# Mutations at the interface of a minibinder and a 4-carboxymuconolactone decarboxylase

Target, a 4-carboxymuconolactone decarboxylase from Nocardioidaceae (possibly one domain of it): MSVLSDLESSDDPTVRQGLATRRAVLGEAYVRRTLEREAGPGDEQQHLLTGQVWGTLWNREALDRRSRSLVTIALLVAGGHGDELEAHVLGGLRNGLTAEEITEVAIHCGAYCGAPVGLAGMRRVKAALARAATTA

Starting minibinder, 83 residues: DEGLLMYAAYYLQDEDFDTEKDIEYFAADVNSDIDSAVKLMEEAYKKVLKNLKSEEEKERLKKRADKFAKYMKKAIEKREAKQ

The site comprised three parts of the target: the stretch from L26 to R33, a patch around L90, L93, R94 and A99, and the C-terminal segment from L129 to A136. Binder helix 1 touched all three, helix 2 lay mainly against the first, and helix 3 reached the C-terminal tail.

All structures and binding outcomes described here were predicted computationally, not measured. Each step was made on, and compared with, the best design so far, called the template. Mutations always refer to the binder.

## The target's tail

In step 1, N51L was predicted to bind better and entered the template. The helix 3 asparagine had only grazed target A133, T134 and T135, whereas leucine packed against all three and A136. A nonpolar side chain probably suited the methyl groups of this tail.

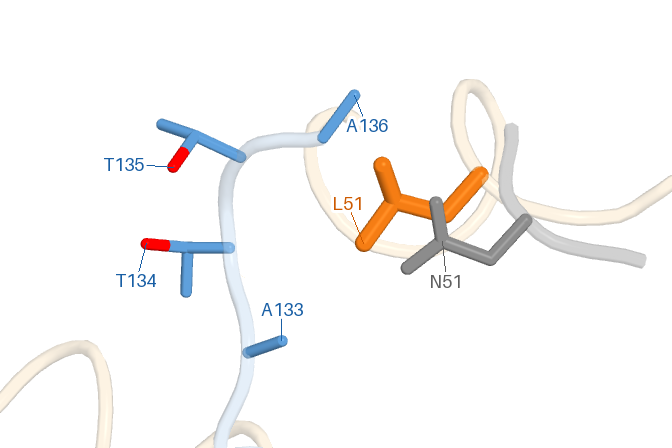
N51L beside target A133 to A136, with the old side chain gray, the new one orange and target residues blue, as in all close-ups. Throughout, dashed lines are the polar contacts of just the one model drawn; the description keeps to bonds found in a majority of the models.

Step 2, K47E, was inferior by the score and was dropped. Glutamate kept the lysine's packing on target T134 and added a hydrogen bond to the T135 backbone. However, binder L51 lost its packing on T134 to A136, which may have outweighed that bond.

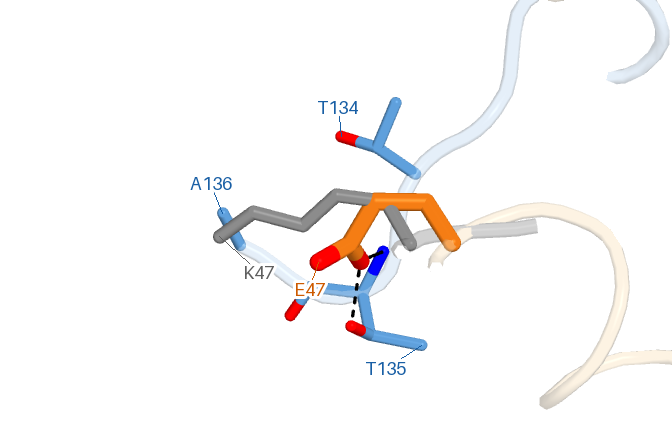
K47E with target T134, T135 and A136.

Step 3 combined E15I, T19S and K47E. The model rated this design more likely to bind, and all three were carried forward. Loop position 15, previously without a steady contact, now packed on target A29, while position 19 still had none. E47 hydrogen-bonded to target T135 and the A136 backbone, and several helix 1 contacts shifted. Since K47E alone had fared worse, the new isoleucine was a plausible contributor, but its effect was not isolated.

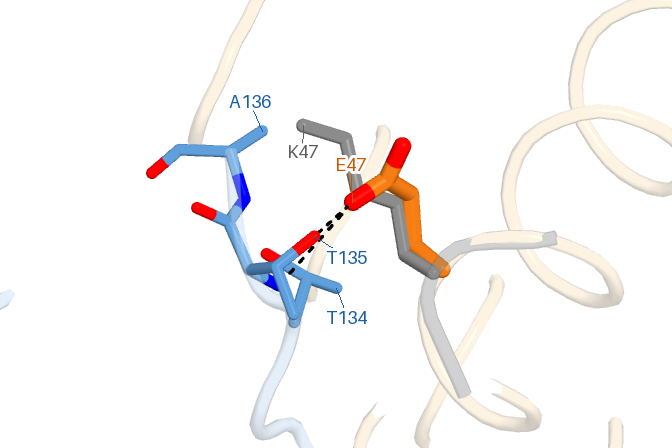
K47E, one of this step's mutations, with target T134, T135 and A136.

## Around target R94 and A29

Y7F, in step 4, was predicted to bind worse. Both rings packed on target R94, so the contacts did not explain the cost of removing the hydroxyl. Tyrosine stayed.

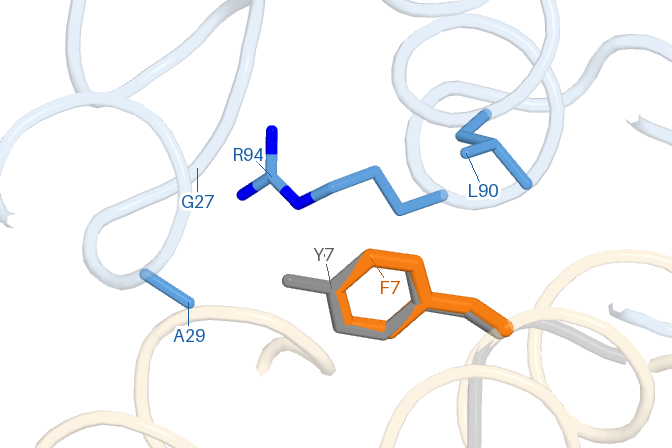
Y7F with target G27, A29, L90 and R94.

In step 5, L4I left the score about level and was not adopted. Either isomer packed on target R94, suggesting that this contact tolerated a change in branching.

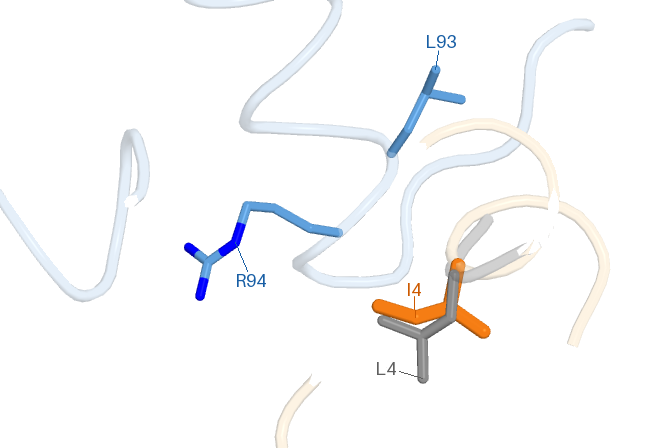
L4I with target L93 and R94.

Step 6, D29E, was far less likely to bind, by the model, which could no longer place the binder reliably. The helix 2 aspartate had packed on target G27 and E28 and hydrogen-bonded to the backbone of E28 and A29, while its own backbone bonded to R94. It appeared to cap the start of a target helix, where backbone NH groups are exposed. Glutamate has the same charge but was probably too long for this role.

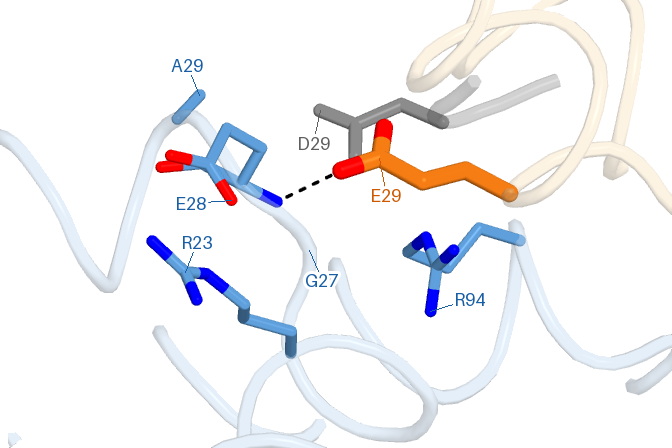
D29E with target R23, G27, E28, A29 and R94.

## Helix 1 and the adjoining loop

With Q13R, step 7 was superior by the score and became the template. Glutamine had hydrogen-bonded to the backbone of target R131. Arginine kept that bond, added one to the A133 backbone and packed on R131, although binder E47 lost its bond to the T135 backbone. Arginine's reach and multiple donors probably suited the free carbonyls at the end of this target helix.

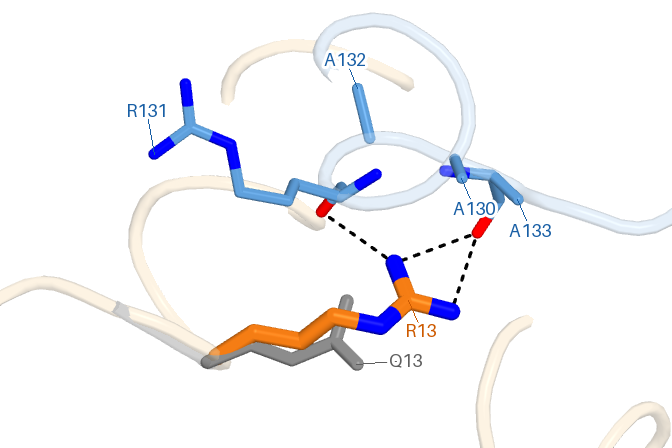
Q13R with target A130, R131, A132 and A133.

I15M, in step 8, was predicted to bind worse and was set aside. Both residues packed on target A29, leaving the difference unexplained, though a more flexible side chain can cost more to immobilize.

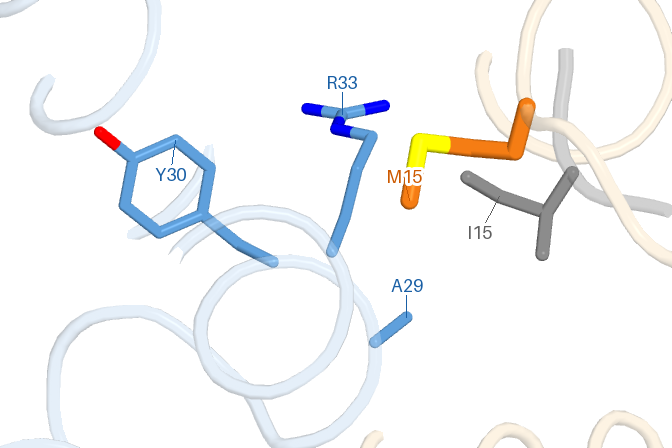
I15M with target A29, Y30 and R33.

## The central face

Step 9 joined L4I, M6I and Y25M and was far inferior by the score, with no dependable binding pose. In the template, M6 packed on target L93, A99 and A132, and Y25 lay against target E28 and R32, hydrogen-bonding to the latter. L4I alone had been neutral, so suspicion fell on the other two mutations, without separating them.

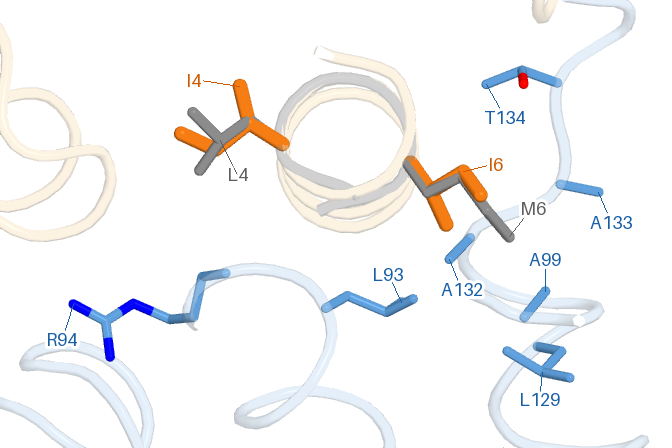
M6I and L4I, laid onto the earlier design's pose, with target L93, R94, A99, L129 and A132 to T134.

In step 10, E2Y, D29H and V48T together made the design far less likely to bind, by the model, and its position became uncertain. Binder E2 and V48 had only brushed target A136 and A133, respectively. Replacing the well-connected D29 with a bulkier ring was the likeliest cause, though it was not tested alone.

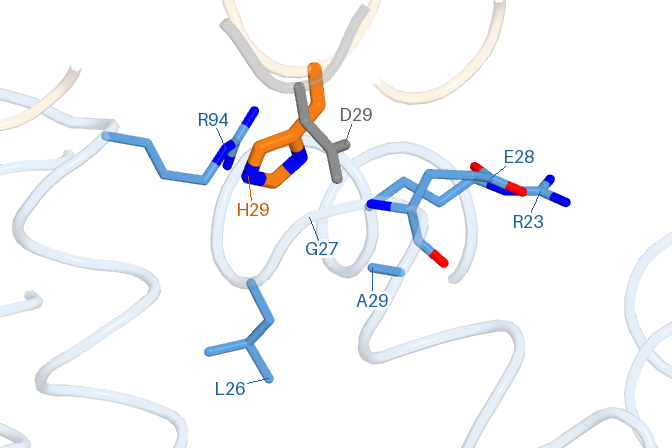
D29H, laid onto the earlier design's pose, with target R23, L26 to A29 and R94.

Step 11, L5F, made no appreciable difference to predicted binding, and leucine remained. Phenylalanine packed on target T134, which leucine had scarcely reached, but binder E47 lost its contacts with T134 and T135. Gains and losses may have cancelled.

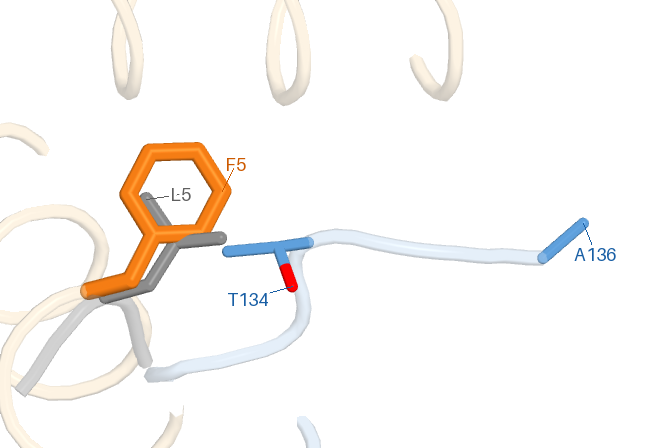
L5F with target T134 and A136.

Y7E, in step 12, was predicted to bind far worse and yielded no trustworthy pose. Tyrosine had packed on target L90 and R94. Although glutamate could in principle pair with arginine, the position seemed to need a ring, and the earlier Y7F result pointed specifically to tyrosine.

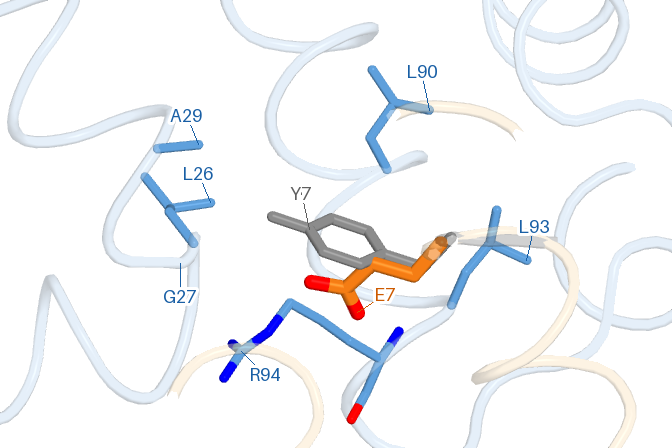
Y7E, laid onto the earlier design's pose, with target L26, G27, A29, L90, L93 and R94.

Step 13 introduced D1I, D14M and Y25H and was far inferior by the score, so the set was discarded. Position 1 made no steady contact in either form. Position 14 exchanged a salt bridge with target R131 for packing on it. H25 still touched target E28 but lost the tyrosine's packing and hydrogen bond with R32. New salt bridges from binder D22 to target R32 and binder D29 to target R94 evidently did not compensate.

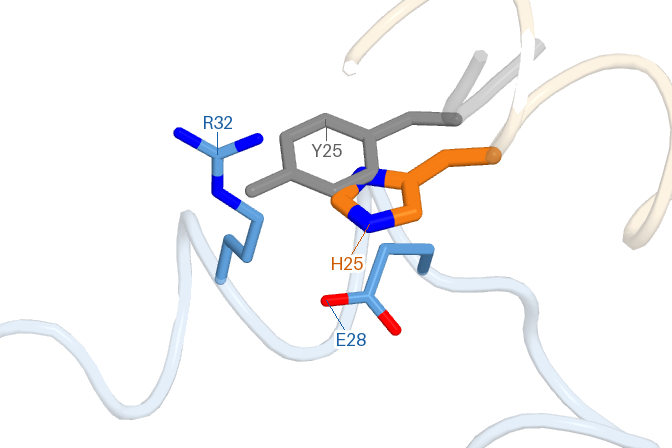
Y25H with target E28 and R32.

In step 14, M6A was far less likely to bind, by the model, and the binder had no well-defined placement. Alanine was presumably too short to fill the nonpolar space that methionine occupied among target L93, A99 and A132.

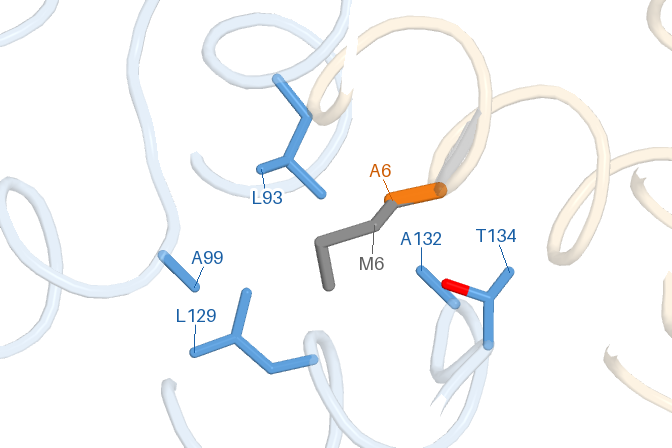
M6A with target L93, A99, L129, A132 and T134.

## The two flanks of the site

Step 15, Y11L, was predicted to bind worse. Tyrosine had packed on target A29, which the shorter leucine hardly reached. Hydrogen bonds from binder Y25 to target R32 and binder E47 to target T135 also disappeared, so the effect may have extended beyond the mutated position.

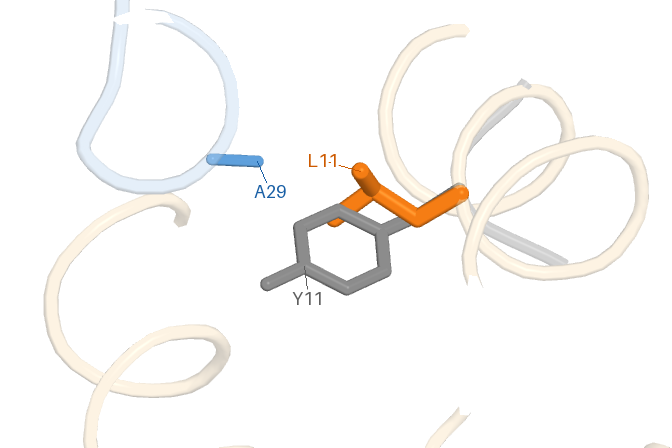
Y11L with target A29.

D29N, in step 16, proved far inferior by the score and left the pose unresolved. Asparagine is close to aspartate in size, but it is neutral and replaces an acceptor oxygen with a donor. Together with D29E, this suggested that the backbone of target E28 and A29 called for both the length and the charge of aspartate.

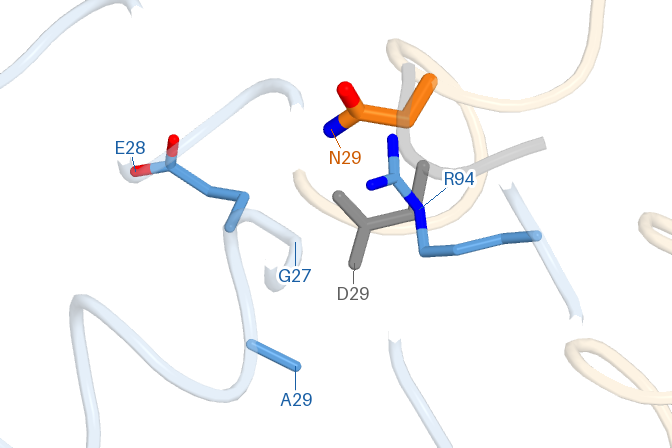
D29N, laid onto the earlier design's pose, with target G27, E28, A29 and R94.

By the model, L51F in step 17 was less likely to bind. The ring extended leucine's packing on target A133 to T135 as far as A136. However, binder R13 lost its contacts with target R131, and binder Y25 lost its hydrogen bond to target R32. The extra bulk may have shifted the binder, and leucine was retained.

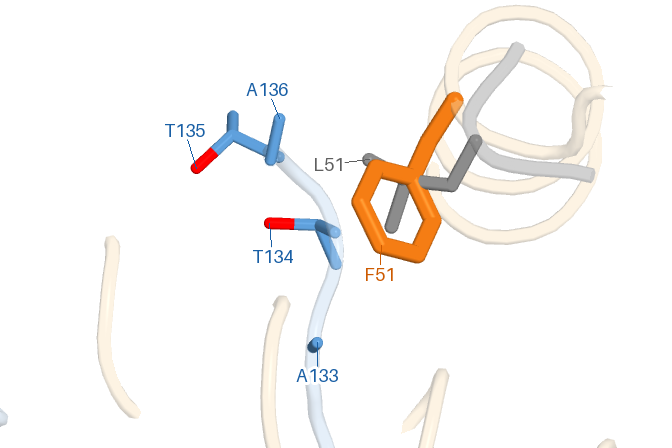
L51F with target A133 to A136.

In step 18, D14M alone was predicted to bind better and joined the template. Methionine packed on target R131 in place of the aspartate's salt bridge. Binder L51 also gained target A136, while binder E47 lost its bond to T135. Exposed salt bridges often contribute little, and covering the arginine's hydrocarbon portion may have been worth more. The loss in step 13 therefore probably arose from Y25H, D1I or the combination.

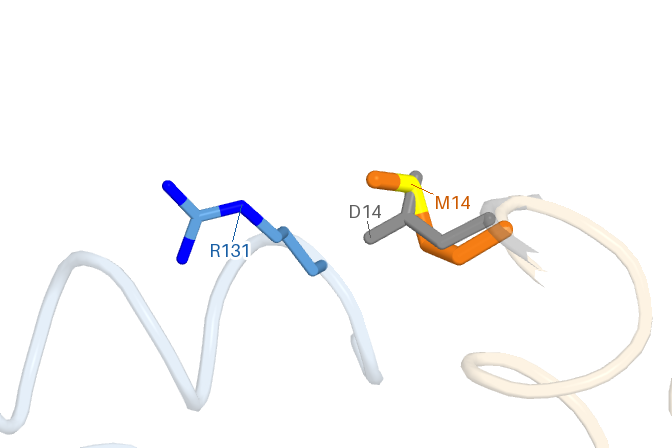
D14M with target R131.

Step 19, D29R, was predicted to bind far worse, with no credible pose, and was rejected. Long, positive and a hydrogen-bond donor, arginine presumably could not replace aspartate against the backbone of target E28 and A29.

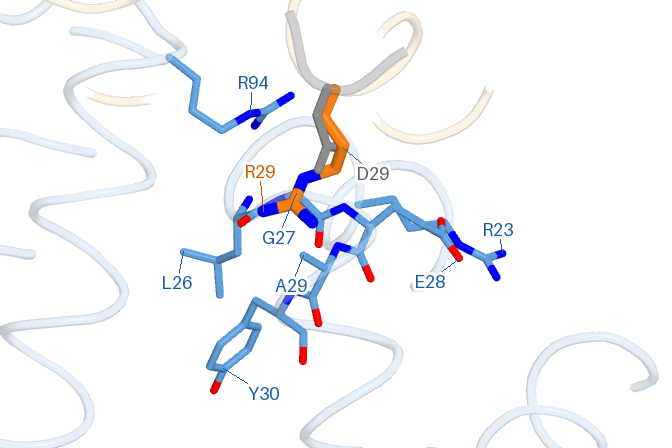
D29R, laid onto the earlier design's pose, with target R23, L26 to Y30 and R94.

## The resulting interface

The best design came from step 18 and carried Q13R, D14M, E15I, T19S, K47E and N51L. It was predicted to bind far better than the starting design, with a confidently modelled interface.

Final sequence: DEGLLMYAAYYLRMIDFDSEKDIEYFAADVNSDIDSAVKLMEEAYKEVLKLLKSEEEKERLKKRADKFAKYMKKAIEKREAKQ

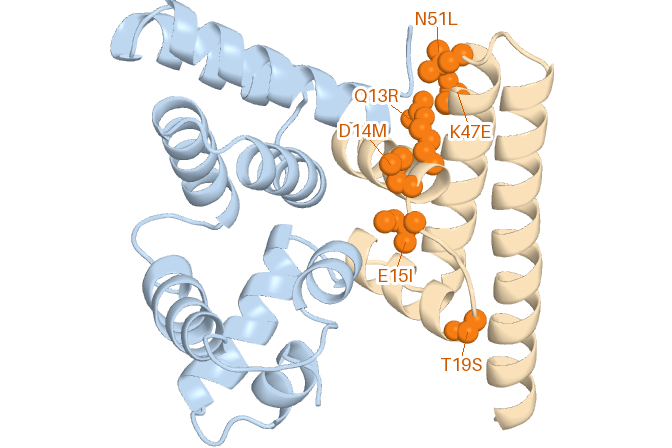
The final complex, with the target pale blue, the binder pale orange and side chains that differ from the start as orange spheres.

The predictions favored a binder built around D29, M6 and Y7: a short carboxylate against the backbone of target E28 and A29, a long nonpolar side chain among target L93, A99 and A132, and a tyrosine against target R94. Every design that replaced D29 or M6 fared far worse, as did the one with glutamate at position 7.

Toward the target's C-terminus, the model preferred arginine at binder position 13 to bond to the backbone, methionine at 14 to pack on R131, and leucine at 51 to cover the tail. Near target A29, it preferred tyrosine at 11 and isoleucine at 15. Tyrosine at 25, against target R32, also seemed worth keeping, although it was changed only in combinations. Positions 4 and 5 each tolerated the nonpolar alternative tried.

The predictions argued against altering the length or charge of D29, shrinking M6, Y7 or Y11, and enlarging L51. An added contact was no guarantee of better predicted binding, particularly when contacts elsewhere were lost.